Student: The target is a cyclic nucleotide-binding domain-containing protein from unclassified Candidatus Tectomicrobia.

Its sequence: MSEEKNRGTDHAGGAAPSLTREGNLSAEDLLWKLKKTYPFFADLSQAEIVHLLRFCDRQVFPAGSVIFRRGAPGESFFLILSGEVIIQAGDREFARLGVGECFGEMGVIEKAPRSATVKAAERTLALCIDPGVLAGHEPALSCKLLAKVARQLSARLREANEKLWKMLP

The starting minibinder: MRRRRRRRFRRRLRRLLKNSGDPSASETVILFKIVGLFYTNGVIPSDEAIDLIIQILKQNPELNSEDIKEYAKELLEEIEE

Tutor: Every structure and outcome we discuss is a computed prediction rather than a measurement.

Student: What's the verdict on the binder replacements Q55I and E78Y?

Tutor: Unfavourable, with far weaker predicted binding than the reference, meaning the best design so far, currently the start. In helix 3, I55 keeps glutamine's contact with target L25 and adds G23. In helix 4, Y78 grazes target R58, where glutamate had no steady partner. Binder K33 stops resting against target L53, but these small changes hardly explain the drop.

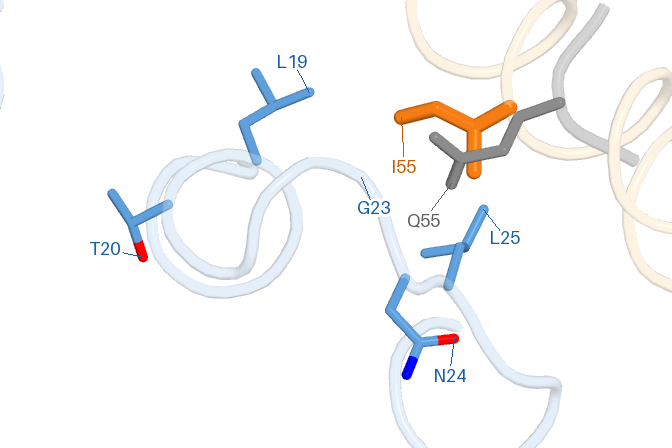
Q55I near target G23 and L25, with the old side chain gray, the new one orange and target residues blue. Throughout, dashed lines are the polar contacts of just the one model drawn; the text follows the consensus of the predictions, so the two can differ.

Student: Might you tell me whether T40G with E48L makes a weaker binder?

Tutor: Yes, far weaker in the prediction, with no reliable placement on the target. In helix 2, T40 hydrogen-bonds to target R58 and touches L125, while E48 in helix 3 bonds to the backbone of target L19. Neither new residue can make those side-chain bonds, and glycine may also loosen the helix.

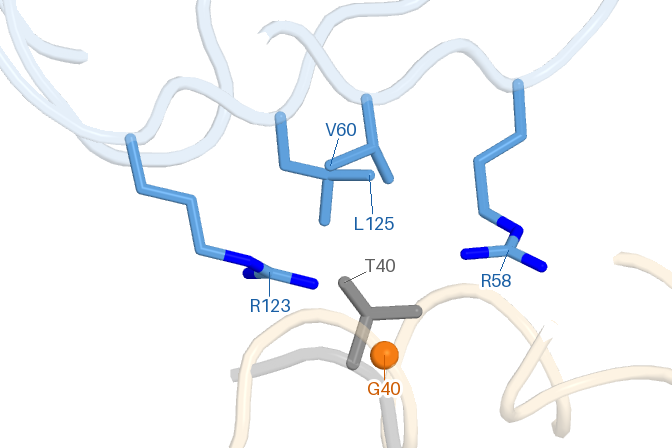
T40G with target R58, V60, R123 and L125.

Student: Is it true that G36S with Y71Q would leave binding unaffected?

Tutor: No, predicted binding drops sharply. Position 36 in helix 2 only brushes target R58 either way, and position 71 in helix 4 has no steady contact. Yet binder L37, N41 and V43 lose contacts with target L34, R123 and T37, respectively, so the pair may disturb how helix 2 sits.

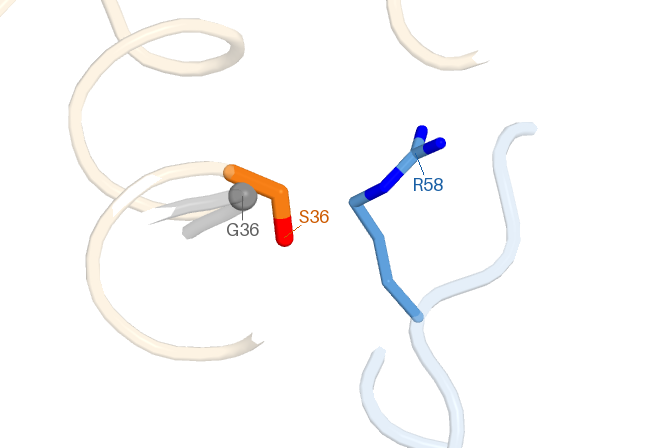
G36S beside target R58.

Student: L37D with Q55I: keep or toss, binding-wise?

Tutor: Toss; modelled binding worsens greatly, and the mutant finds no convincing pose. L37 in helix 2 nestles among target L34, R58, L125 and L127. Burying a short, charged aspartate among those leucines is probably costly, although Q55I, beside target L25, may contribute too.

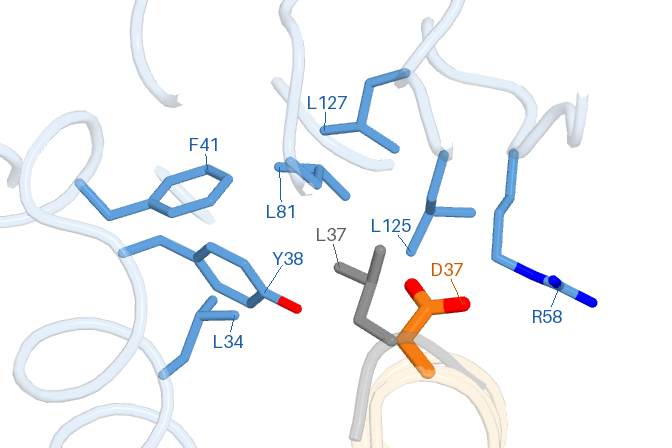
L37D among target L34, Y38, R58, L125 and L127.

Student: What's the verdict on T40W with E78S?

Tutor: Unfavourable, with weaker predicted binding. W40 lies against target R58 and V60 and keeps the backbone bond to R123, but gives up threonine's hydrogen bond to R58 and its contact with L125. Bulk may be a poor substitute for that polar fit. Binder position 78 has no steady partner before or after.

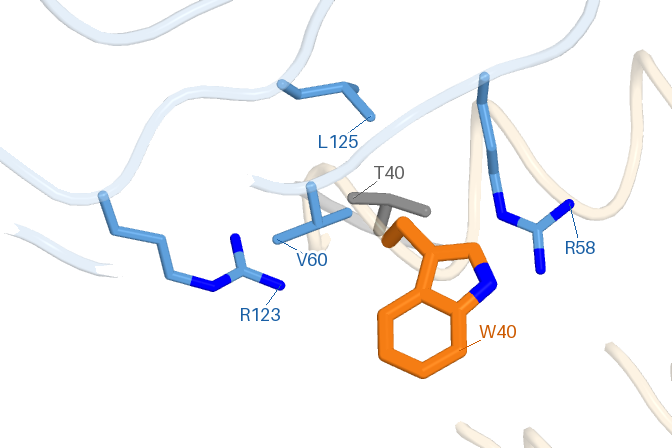
T40W near target R58, V60, R123 and L125.

Student: I was wondering whether I34A with L52F weakens the binder.

Tutor: Yes, it's predicted to be much weaker, and its placement is uncertain. I34 in helix 2 fits against target L30, L31 and L53, and L52 in helix 3 against target L19, T20 and L30. Alanine probably leaves a hollow, while phenylalanine may crowd its neighbours.

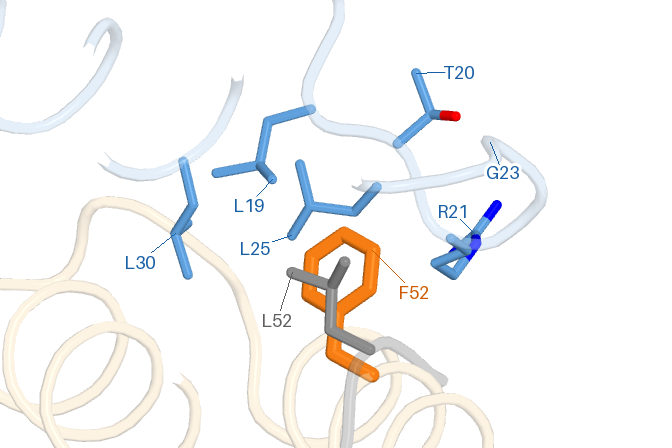
L52F with target L19, T20, L25 and L30.

Student: Would I34V with Y71N leave binding unaffected?

Tutor: No, computed binding falls steeply. V34 keeps target L30 and picks up L34, but no longer reaches L31 or L53. Even one carbon fewer may matter in this hydrophobic patch. Binder position 71 still has no steady contact, though an indirect effect is possible.

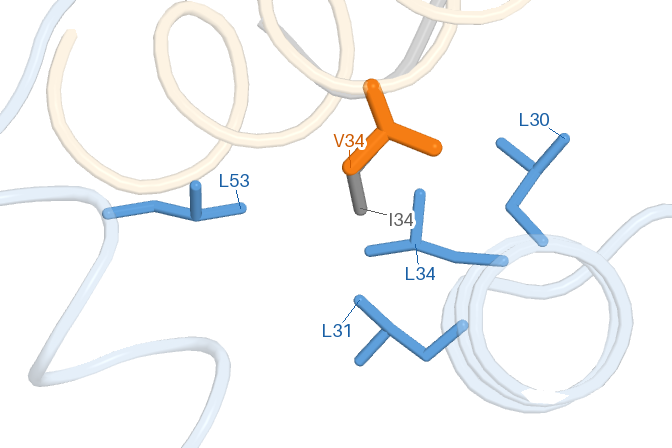
I34V among target L30, L31, L34 and L53.

Student: N41A with L52M: keep or toss?

Tutor: Toss; predicted binding worsens. N41 in helix 2 hydrogen-bonds to target Y38, S82 and R123, whereas alanine has no polar side chain and only skims the site. M52 keeps target L30 but trades L19 and T20 for L25. The lost bonds are a plausible cause.

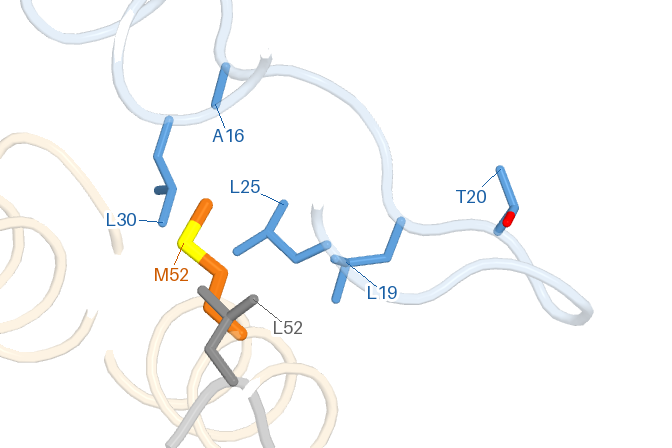
L52M near target L19, T20, L25 and L30.

Student: What's the verdict on Q59L with E78L?

Tutor: Unfavourable, with weaker modelled binding. Position 59 in helix 3 grazes target L25 before and after, and L78 only just reaches target R58. Neither leucine finds a snug hydrophobic site, but the contacts don't explain the loss.

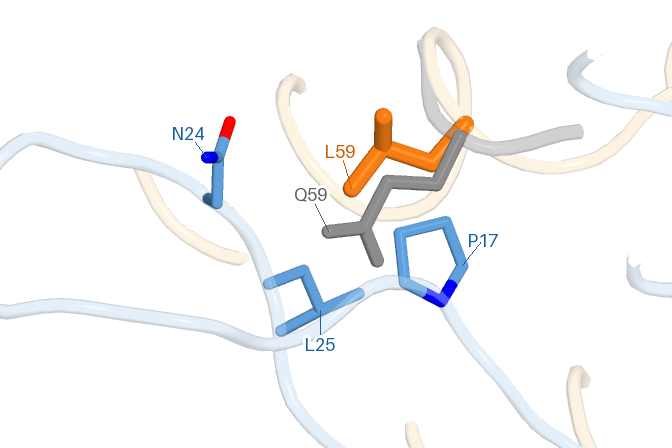
Q59L near target P17, N24 and L25, with the old binder laid onto the new pose.

Student: Could you tell me if K33E with D51G makes a weaker binder?

Tutor: Not weaker, just about equivalent in the prediction, so the start remains the reference. The pose is different, however. K33 in helix 2 bonds to the backbone of target L53 and C56, whereas E33 bonds to that of target L19 and T20. Position 51 in helix 3 goes from brushing target T20 to brushing R58. Similar outcomes can hide different interfaces.

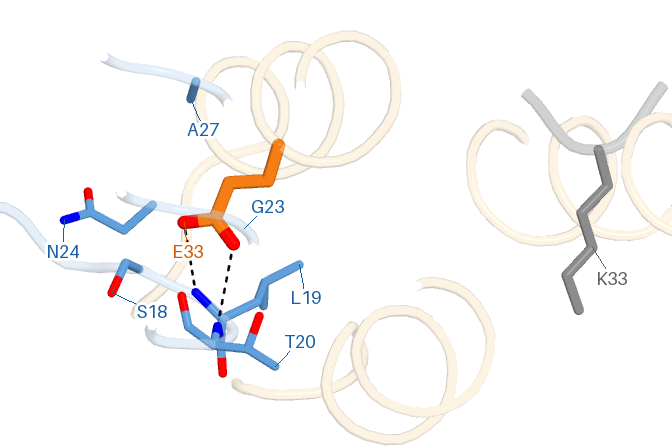
K33E near target S18, L19, T20, G23 and N24, with the old binder laid onto the new pose.

Student: Is it true that L37I with N41D would leave binding unaffected?

Tutor: No, predicted binding rises, and this mutant becomes the reference. I37 keeps target R58 and L127, trading L34 and L125 for packing against Y38 and L81. D41 loses the bond to target R123 but retains those to Y38 and S82, and also presses against Y38. Binder F38 now meets that tyrosine too, and binder R14 gains a salt bridge to target D57. A closer fit around the tyrosine may help, though neither replacement can be credited alone.

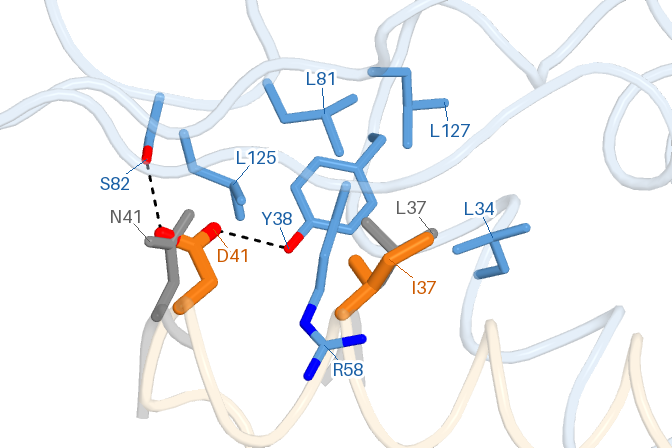
L37I and N41D with target Y38, R58, L81, S82, L125 and L127.

Student: K18H with I44K: keep or toss?

Tutor: Toss; binding is predicted to be far worse than the new reference's, with no dependable pose. Both positions lie in binder loops. K18 touches target F55 and forms a salt bridge with D130, which a mostly neutral histidine would probably lose. I44K puts a positive charge near target K33, possibly adding repulsion.

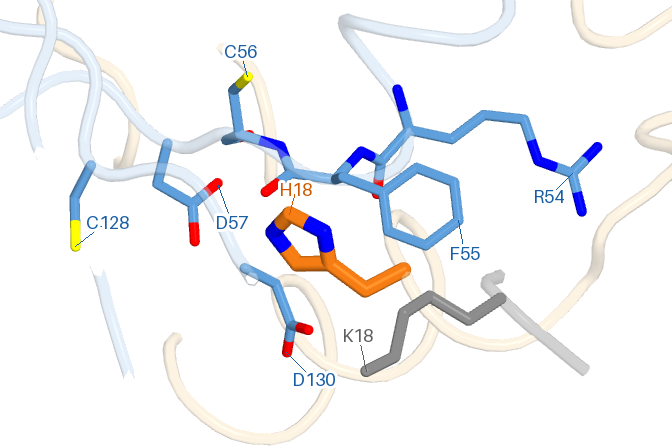
K18H near target F55 and D130, with the mutant laid onto the earlier design's pose.

Student: What's the verdict on L31I with E78V?

Tutor: Unfavourable, with weaker computed binding. Position 31 in helix 2 touches target A27 and L30 either way. In this reference, though, E78 forms a salt bridge with target R58, which valine merely grazes. Losing that charge pair may contribute, as may binder K18 slipping off target F55.

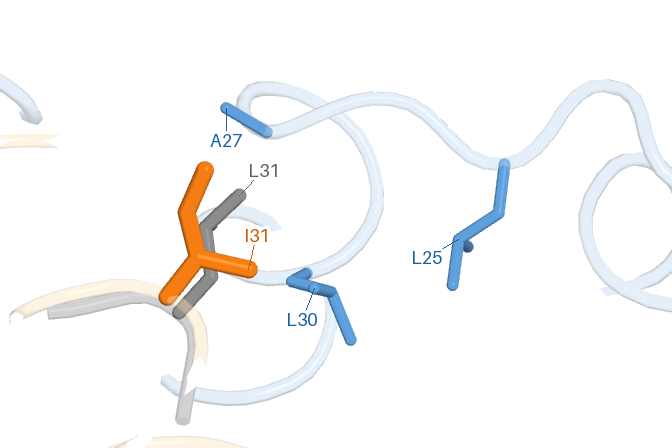
L31I beside target L25, A27 and L30.

Student: I was wondering if D41M with Q59M makes a weaker binder.

Tutor: Yes, far weaker by prediction. M41 still lies against target Y38 and L125, but loses the hydrogen bonds to Y38 and S82. Q59 bonds to the backbone of target L25 in the reference, while M59 has no lasting contact. Hydrophobic contact alone seems unable to replace these bonds.

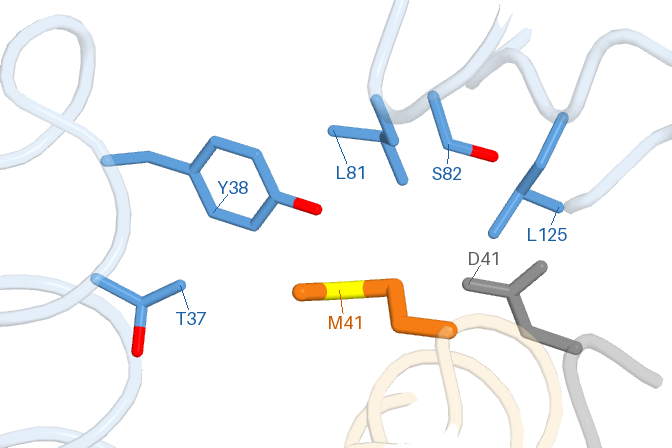
D41M with target Y38, S82 and L125.

Student: Would F38W with V43Y leave binding unaffected?

Tutor: No, predicted binding drops greatly, and no trustworthy pose emerges. F38 in helix 2 sits against target K33, L34 and Y38, and V43 in the following loop lightly touches the same region. Enlarging both may overfill the space.

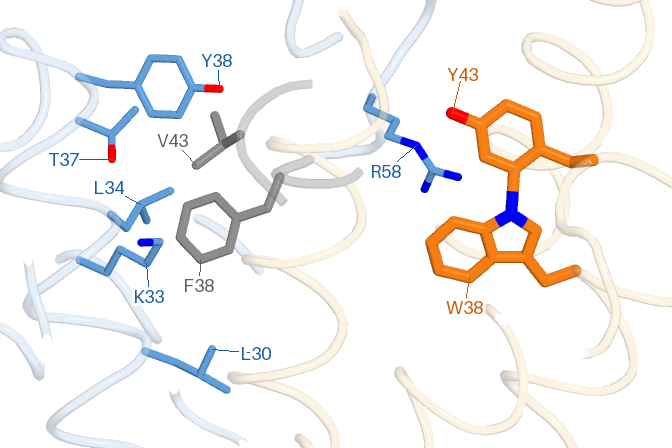
F38W and V43Y near target K33, L34, T37 and Y38, with the mutant laid onto the earlier design's pose.

Student: F38I with Q55R: keep or toss?

Tutor: Toss; modelled binding is much worse. I38 loses the ring's contacts and only brushes target L30, while R55 leaves target L25. The pose shifts, and binder R14 loses its salt bridge to target D57. Phenylalanine's flat ring may fit particularly well, though its effect isn't isolated.

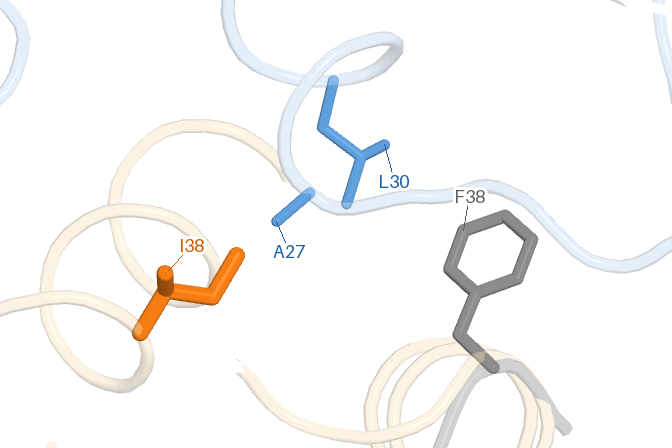
F38I near target A27 and L30, with the old binder laid onto the new pose.

Student: What's the verdict on L13K with G21S?

Tutor: Favourable: predicted binding improves, making this the reference. Position 13 in helix 1 has no steady target contact either way. Neither does the loop's G21, but S21 touches target F55 and hydrogen-bonds to D130. Nearby, binder D22 and A25 gain backbone bonds to target R54, and binder P23 meets target F55, although binder R14 loses its salt bridge. Serine's hydroxyl may anchor the loop, but K13 could help indirectly.

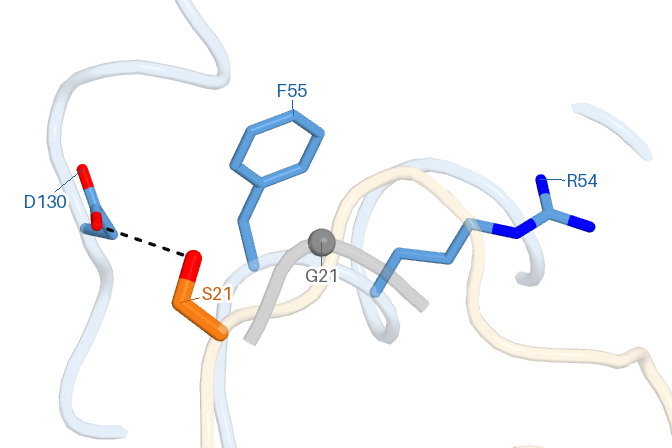
G21S near target R54, F55 and D130, with the old binder laid onto the new pose.

Student: Might T40D with Q55W make a weaker binder?

Tutor: Yes, weaker in the prediction. D40 turns threonine's hydrogen bond with target R58 into a salt bridge, and W55 spreads over target L19, L25 and S26, where glutamine only grazed L25. But the pose shifts, binder S21 loses its packing against target F55 and D130, and binder D22 loses its bond to target R54. The local gains may come at the loop's expense.

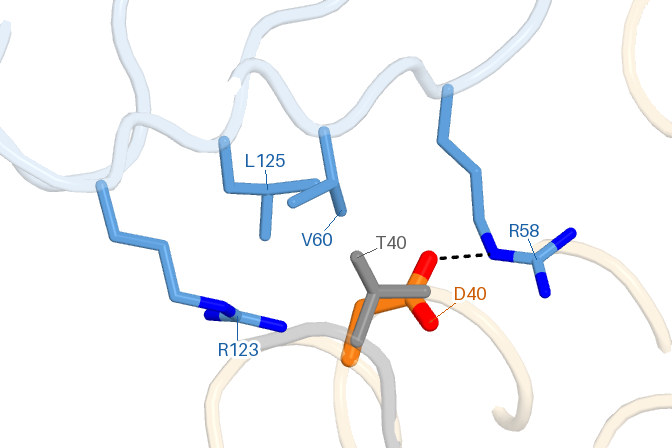
T40D with target R58, V60, R123 and L125.

Student: Which design is best overall?

Tutor: The one carrying L13K, G21S, L37I and N41D. It is predicted to bind far better than the start, with a confidently modelled interface.

Its sequence: MRRRRRRRFRRRKRRLLKNSSDPSASETVILFKIVGIFYTDGVIPSDEAIDLIIQILKQNPELNSEDIKEYAKELLEEIEE

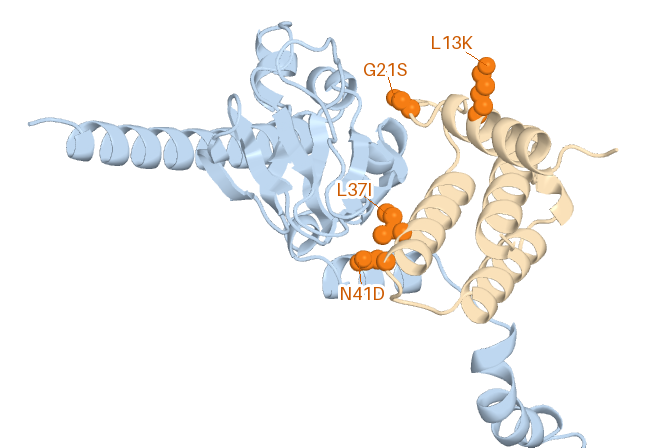
The final complex, with the target pale blue, the binder pale orange and side chains that differ from the start as orange spheres.

Student: What does this target want from a binder?

Tutor: The predictions favor a hydrophobic face on helix 2: I30 and I34 around target L53, I37 against target L81 and L127, and F38 against target L34 and Y38. Beside it, they favor compact hydrogen-bonding side chains, with T40 meeting target R58 and D41 meeting target Y38 and S82. At the edges, they favor a small polar S21 by target D130, Q59 bonding to target L25's backbone, and an acidic E78 opposite target R58.

Because the replacements come in pairs, single-position lessons are inferences. Still, the predictions argue against shrinking binder position 34, charging 37, reshaping the ring at 38, removing the polar groups at 40 and 41, or adding contacts that pull the loop around S21 away from the target.